Fitting a minibinder to a RidA family protein

The chemical problem at this site was how to hold on to a surface that mixed small hydrophobic side chains, exposed backbone and charged groups. Covering the hydrophobic parts can favor binding, but any polar group buried along the way loses its water and needs a new partner. The target was a bacterial RidA family protein, and the binder was a minibinder of 91 residues. All the structures and outcomes here were predicted by computation, and none was measured.

Target sequence: MQRVQSGRPLEKQIGFSRVVVAGDLVAVSGCAPTNPDGSSAGGDDPYEQARACLEVIKTALETAGAGLEDVYRTRMYILRAGDSKAVGRAHAEYFAGHPPASTMIVVKELLRPEWLVEIEADARVNLR

Starting binder sequence: GVFDLDISMDVRNVTREDVDRARKANFRLEYALAEDDSLSGAERERIERLLDAFIELFAAIRKAKRNGGESPEDIQAIREAYEEAERIKNQ

Structure prediction before any mutation:
């Protein structure tokens, strides 16, 4: 089993990995809407925030040798029910042709006040 | 050193063990970017180029698997990506 941490302090404090690879399975931890430098991305726009989450997921998958086409499960945690169409649109764009099993639910709050969306993904990839 | 990695593979017959070694190398590089304050700017840039080369290699391997693994075009794509990764590793 391979565990990947991104070097952010919270991973050590709470004890989690950005990515875990277990045989053919690739689990990506919840991704908040962040830029590559760790700052919050997407402004007040739930569509842009969802895109930012999905870019972080895409990069994490690629580092582990998977792609978005290998994702079989997503979970989307949103702050406001009214944002569901915008978040869903971003999700539909990223998974065009490869729709995963998916859950979208409204939560009480996320860990930063500017975050409207957090997304996690599970993938399966193998060779022959 | 951070570039002392075992990524050897036969591009015409990529095995699960080959992929696991490449993943392990990739994760070591990513960890080093995050945690090793002693890396020079040139070393960081070389690691970033190597990580990009691994992304291309993994993408080529996944495509070849989807196509059955016998296409000369797919094997050539794996070879080109693999050779680029080895070149960067051995600079």
């Amino acid at each position: 089993m391979q565990r990947v941490q991104s070097g952010r302090p919270l991973e050590k404090q709470i004890g989690f990995s950005r990515v875990v690879v277990a045989g053919d399975l690739v689990a990506v931890s919840g991704c908040a809407p962040t830029n590559p430098d760790g700052s919050s991305a997407g402004g007040d726009d739930p569509y842009e925030q969802a895109r930012a989450c999905l870019e972080v997921i895409k990069t994490a998958l690629e580092t582990a040798g998977a792609g978005l086409e290998d994702v079989y499960r997503t979970r989307m945690y949103i702050l406001r029910a009214g944002d569901s169409k915008a978040v869903g649109r971003a999700h539909a764009e990223y998974f065009a042709g490869h729709p995963p099993a998916s859950t979208m639910i409204v939560v009480k709050e996320l860990l930063r006040p500017e975050w409207l969306v957090e997304i996690e993904a599970d993938a399966r990839v193998n060779l022959r | 050193g951070v570039f002392d990695l075992d990524i050897s593979m036969d591009v015409r017959n990529v095995t699960r063990e080959d992929v696991d070694r490449a993943r392990k190398a990739n994760f070591r590089l990513e960890y080093a970017l995050a945690e090793d304050d002693s890396l020079s700017g040139a070393e960081r840039e070389r690691i970033e180029r190597l990580l990009d080369a691994f992304i291309e290699l993994f993408a080529a391997i996944r495509k070849a698997k989807r196509n059955g693994g016998e296409s000369p075009e797919d094997i050539q794509a794996i070879r080109e990506a693999y050779e680029e990764a080895e070149r960067i590793k051995n600079q």

In the starting model, the binder's first helix lay across the target's N-terminal strand and the end of a target helix, around T63 and A64. The binder's second helix met the target from E62 to D70 and near L127. Each mutant was made from the current lead, the best design up to that point, and all mutations were in the binder.

1. The first mutant was R23S+R62V+K65L. In helix 1, R23 had packed against target Q2 and V21 and hydrogen-bonded to the A64 backbone. In helix 2, R62 had bonded to the backbone of target G65 and A66, touched V125 and formed salt bridges with E69 and D70, while binder K65 lay against target N126 and L127. Predicted binding was about the same, and the starting design remained the lead. The pose was different, however: S23 bonded to target Q2 and the M1 backbone, V62 met target G65 and L127, and L65 touched target L127. The new arrangement may have compensated for the lost arginine contacts.

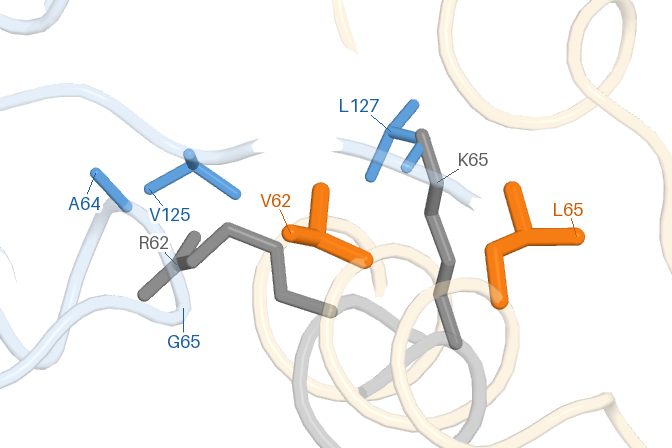
R62V+K65L near target A64, G65, V125 and L127, with the old binder laid onto the new pose, old side chains in gray, new ones in orange and target residues in blue. In every panel, a dashed line is a polar contact in that particular model; some don't hold up in repeat predictions, and the text doesn't count them.

2. Next came F27Y+I61W. F27, in helix 1, had nestled among target Q2, V4, V21, T63 and A64, and I61, in helix 2, had rested on target L127. This mutant was predicted to bind far more weakly, and it could not be placed reliably on the target. A hydroxyl in a largely nonpolar hollow could have been costly, as could the bulk of tryptophan, but the two effects were not separated.

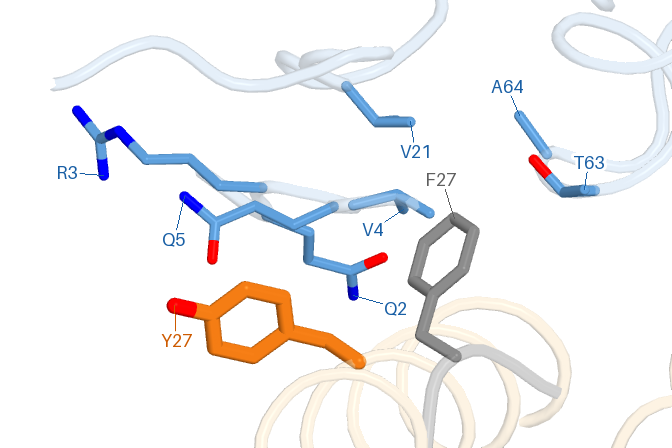
F27Y among target Q2, V4, V21, T63 and A64.

3. N26Q lengthened a helix 1 side chain that had hydrogen-bonded to the backbone of target T63. The mutation was predicted to destabilize the complex, and no dependable pose emerged. Glutamine offers the same amide as asparagine, so the likely difficulty was reach: an extra methylene may have carried the amide past its partner.

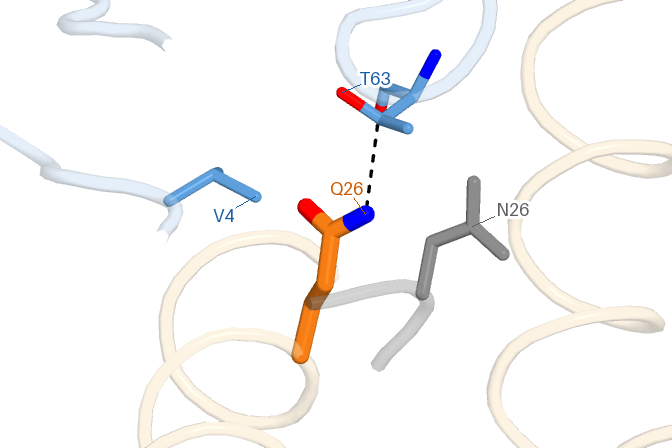
N26Q beside target V4 and T63.

4. E30V replaced a helix 1 glutamate that had only grazed target V4 and T63. The modelled interface improved, and this mutant became the current lead. V30 packed against target V4, while binder R23 gained a hydrogen bond to target Q2 and binder F27 reached target R3. A compact nonpolar group probably suited the target's valine better than a carboxylate did, letting the helix settle along the strand.

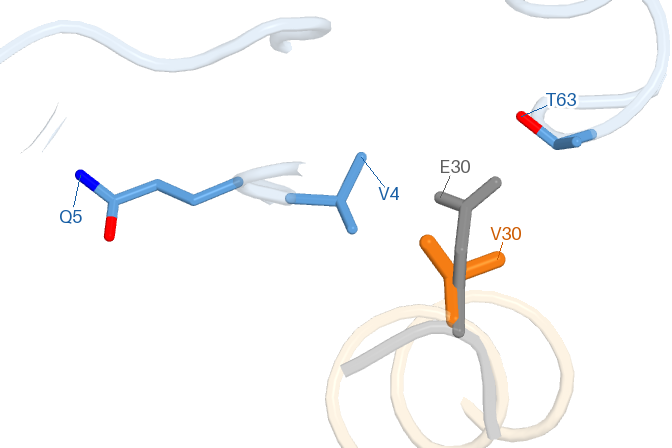
E30V beside target V4, Q5 and T63.

5. L5I+R12S+V30E changed two loop residues with no lasting target contact and put glutamate back where valine had met target V4. The result was weaker predicted binding. E30 hydrogen-bonded to target T63, but the packing on V4 disappeared, along with the bond from R23 to target Q2 and the contact of F27 with target R3. Because this undid the gains of E30V, position 30 was the likeliest cause, although the loop mutations could have contributed.

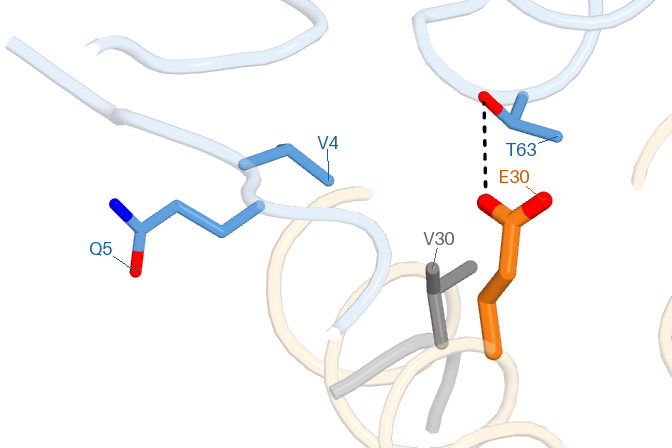
V30E beside target V4, Q5 and T63.

6. V14P+D37P put prolines into two binder loops. V14 had brushed target L127 and R128, and D37 had made no persistent contact. The pair was predicted to stabilize the complex, and both were carried forward. Neither proline held a steady contact with the target, so the contacts did not explain the gain. Proline restricts the backbone, and one or both loops may have become better organized.

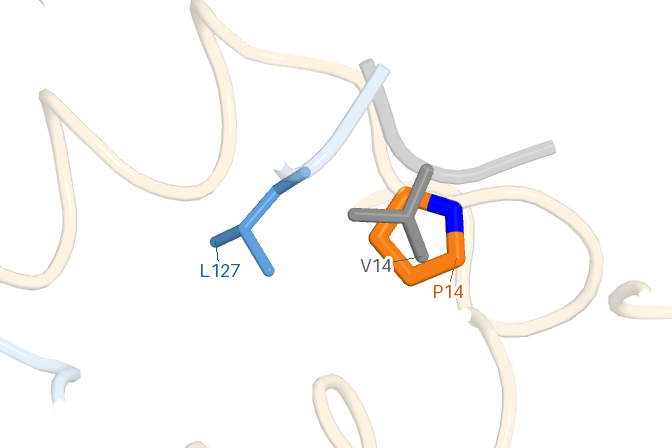
V14P near target L127.

7. I55Y placed an aromatic ring in helix 2, where isoleucine had leaned on target E62. The modelled interface deteriorated sharply. Y55 still touched target E62, and F27 picked up target T63, but binder R23 lost its bond to target Q2, and binder F27 and V30 lost their packing on target R3 and V4, respectively. The larger side chain may have tilted the binder and loosened helix 1 from the strand.

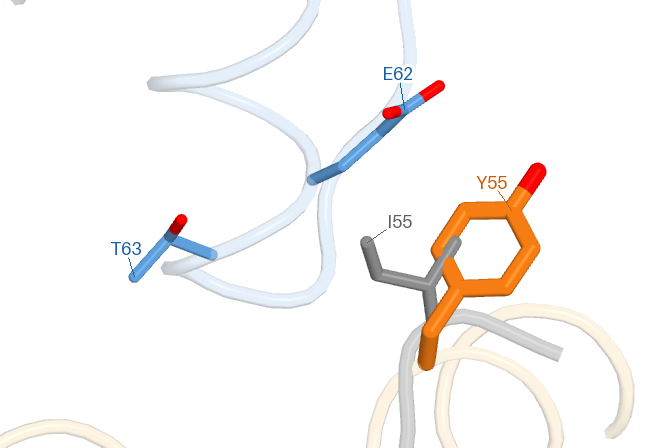
I55Y beside target E62 and T63.

8. In K24R+F58P, the old helix 1 lysine had scarcely reached target Q2, and the helix 2 phenylalanine had covered target G65. Predicted binding was much weaker, with no trustworthy pose. Proline was the stronger suspect, since it lacks the backbone NH that a helix needs and could hardly cover a glycine as a flat aromatic ring does. Neither mutation was tested alone, however.

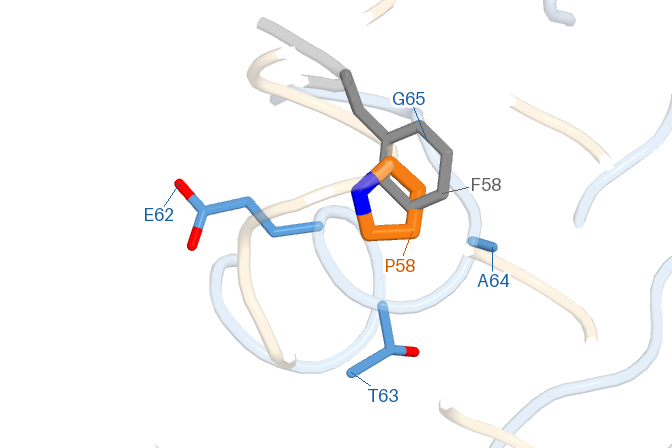
F58P near target E62, T63, A64 and G65.

9. V30A trimmed the helix 1 side chain that had packed against target V4. This mutation was predicted to destabilize the complex greatly. Alanine made no lasting contact, R23 lost its bond to target Q2, and F27 traded target R3 for T63. Binder E35 also gave up its salt bridge with target K12 and touched target G7 instead. A methyl group was apparently too short to reach the strand and support the neighboring contacts.

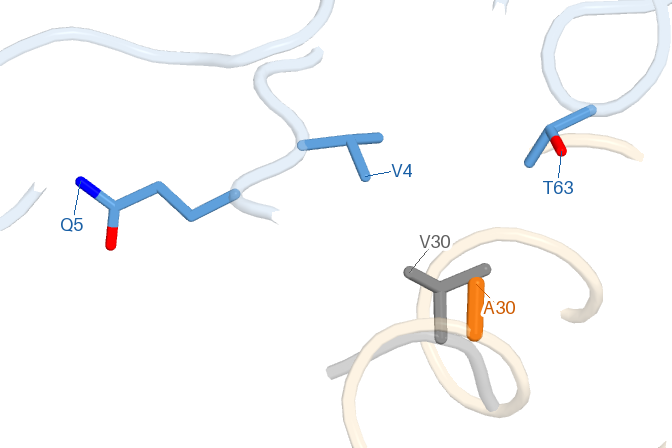
V30A beside target V4, Q5 and T63.

10. V30A+F54L again shortened the valine that had met target V4, and also changed a helix 2 residue with no steady target partner. The mutant was predicted to bind more weakly than the current lead. A30 only skimmed target T63, L54 made no regular contact, and the same interactions with target Q2, R3 and K12 were lost. The setback was smaller than with V30A alone, so F54L may have softened it, though the contacts did not show how.

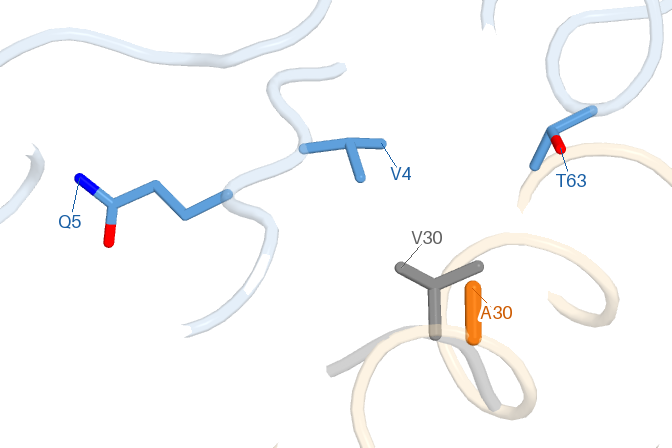
V30A in the double mutant, with target V4, Q5 and T63.

11. T15E+R23H+K24R altered a loop position and two in helix 1. T15 had no consistent contact and K24 had just grazed target Q2, whereas R23 had packed against target Q2, V21 and A64 and hydrogen-bonded to Q2 and the A64 backbone. Predicted binding fell steeply, and the binder's placement became uncertain. The loss of R23 was the most plausible reason, because histidine has neither arginine's reach nor its spread of hydrogen-bond donors, but the other mutations could not be excluded.

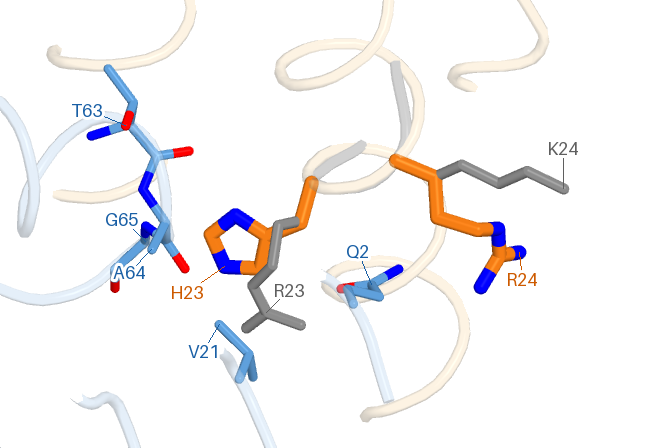
R23H+K24R, with the mutant laid onto the earlier design's pose, near target Q2, V21, T63, A64 and G65.

12. F27V+R66L touched both helices. F27 had been surrounded by target Q2, R3, V4, V19, V21 and A64, and binder R66 had paired with target E69. Together the mutations were predicted to destabilize the complex severely, leaving no convincing pose. Valine probably underfilled the space left by the ring, and leucine could not form a salt bridge. Either loss, or both, might have been responsible.

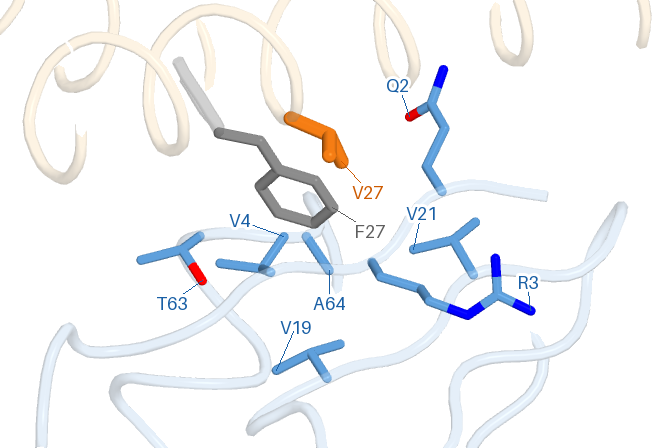
F27V among target Q2, R3, V4, V19, V21, T63 and A64.

13. N13L+R23V+N26M made three polar positions hydrophobic. Loop residue N13 had no stable contact, R23 had spanned target Q2, V21 and A64, and N26 had bonded to the backbone of target T63. The modelled interface deteriorated markedly. V23 touched only target A64, and M26 rested on target T63 without a hydrogen bond. Elsewhere, binder K65 gained a bond to the backbone of target N126, and binder R16 lost contact with target R128. The mutant probably covered polar backbone at the end of the target helix without satisfying it.

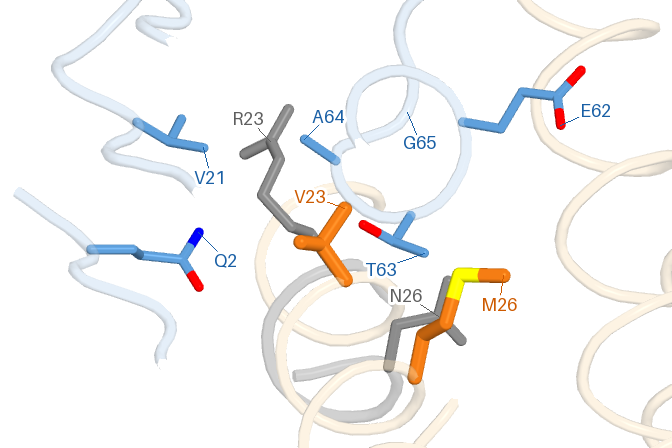
R23V+N26M near target Q2, V21, T63 and A64.

14. N26S shortened the helix 1 residue whose amide had bonded to the backbone of target T63. This mutant was predicted to bind more tightly and took over as the current lead. Serine kept the hydrogen bond, while binder V30, I61 and R62 added packing against target T63, L127 and V125, respectively. Taken with glutamine and methionine, the result suggested that a small donor here allowed the proteins to sit closer.

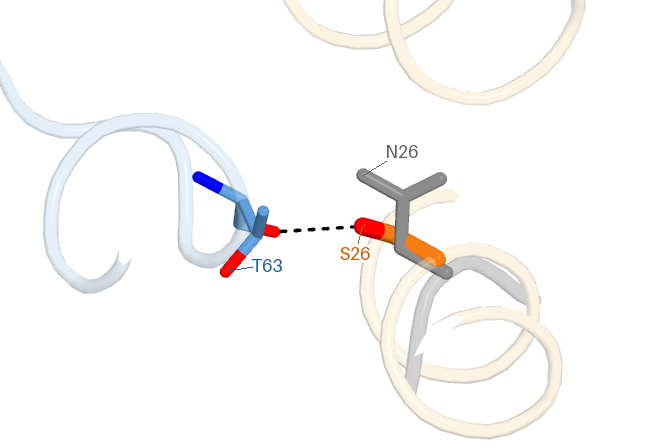
N26S beside target T63.

15. E70G removed the side chain of a binder loop residue that had no sustained contact with the target. The modelled interface was essentially unchanged, and the current lead kept its glutamate. Glycine found no target partner either, so this position probably mattered little to the interaction.

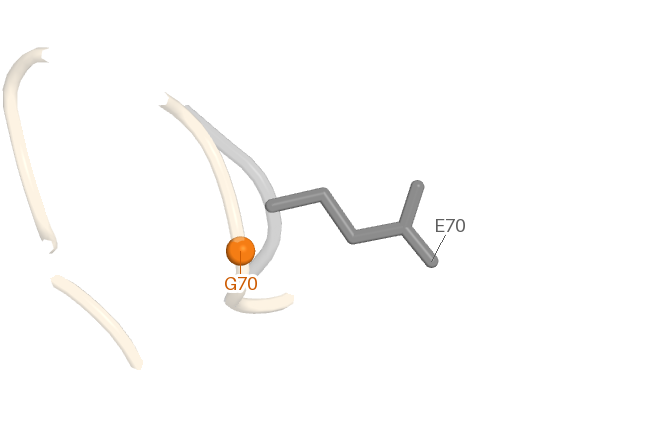
E70G, with no target residue close enough to be drawn.

16. D20N+Y31E changed two helix 1 residues. D20 had made a backbone hydrogen bond with target Q2, and Y31 had lightly touched target V4, Q5 and K12. The combination was predicted to stabilize the complex and became the current lead. N20 kept the backbone bond, and E31 packed against target V4 and bonded to the Q5 backbone, although binder K65 lost a contact with target R128. Glutamate's methylenes and carboxylate seemed to suit this mixed surface, but removing the charge at position 20 may also have helped.

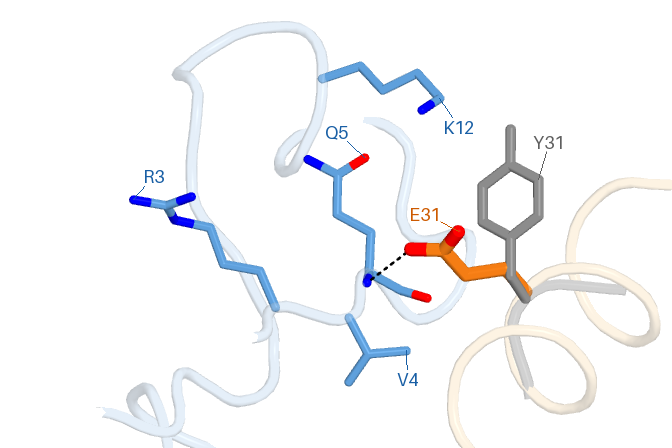
Y31E near target R3, V4, Q5 and K12.

17. In K24E+E35F+D52Q, the helix 1 residue K24 had barely met target Q2, and E35, farther along, had formed a salt bridge with target K12. D52, in helix 2, had no lasting contact. The modelled interface improved, and all three mutations were kept. E24 hydrogen-bonded to target Q2, and F35 lay against target Q5, G7 and K12. Binder R28 gained a bond to the backbone of target R3, while binder A34 left target S6. Ring packing may have been worth more than an exposed salt bridge, but no single mutation could be given the credit.

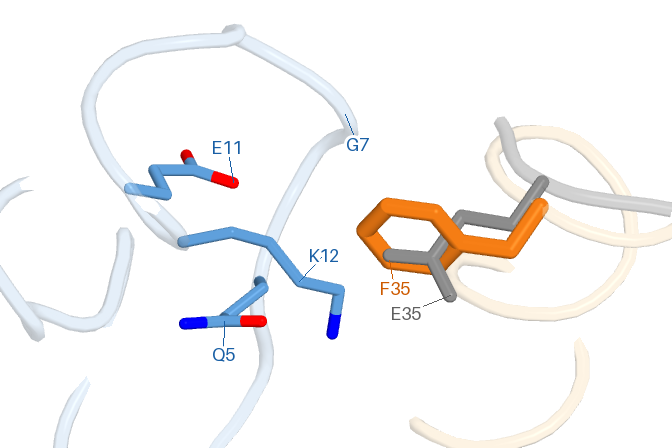
E35F near target Q5, G7, E11 and K12.

That mutant was the best design overall. It carried V14P+D20N+K24E+N26S+E30V+Y31E+E35F+D37P+D52Q, had a confidently modelled interface, and was predicted to bind far more tightly than the starting design.

Final binder sequence: GVFDLDISMDVRNPTREDVNRAREASFRLVEALAFDPSLSGAERERIERLLQAFIELFAAIRKAKRNGGESPEDIQAIREAYEEAERIKNQ

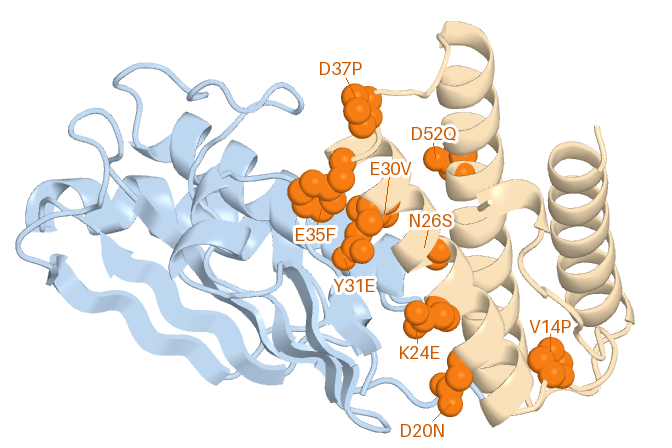
The whole final complex, with the target in pale blue, the binder in pale orange and the side chains that differ from the start as orange spheres.

So what did this target want from a binder? Along helix 1, the predictions favored a hydrophobic center, with phenylalanine at 27 against target V4, V19, V21 and A64, and valine at 30 against target V4. Beside it they favored donors for the target's backbone: a long arginine at 23 for target A64 and a short serine at 26 for target T63. Glutamates at 24 and 31 and phenylalanine at 35 extended the interface along the target's N-terminal segment. Of these preferences, only those at 26 and 30 were isolated by single mutations.

On helix 2, the favored design kept I55 against target E62, F58 over target G65, and I61 and K65 against target L127. Binder R62 and R66 answered the target's acidic E69 and D70 patch, although a different pose did about as well as the start without binder R23, R62 and K65. The predictions argued against alanine or glutamate at 30, a longer side chain at 26 and tyrosine at 55. With less certainty about the individual causes, they also argued against replacing F27, putting proline within helix 2, and covering the target's backbone with side chains that could not hydrogen-bond to it.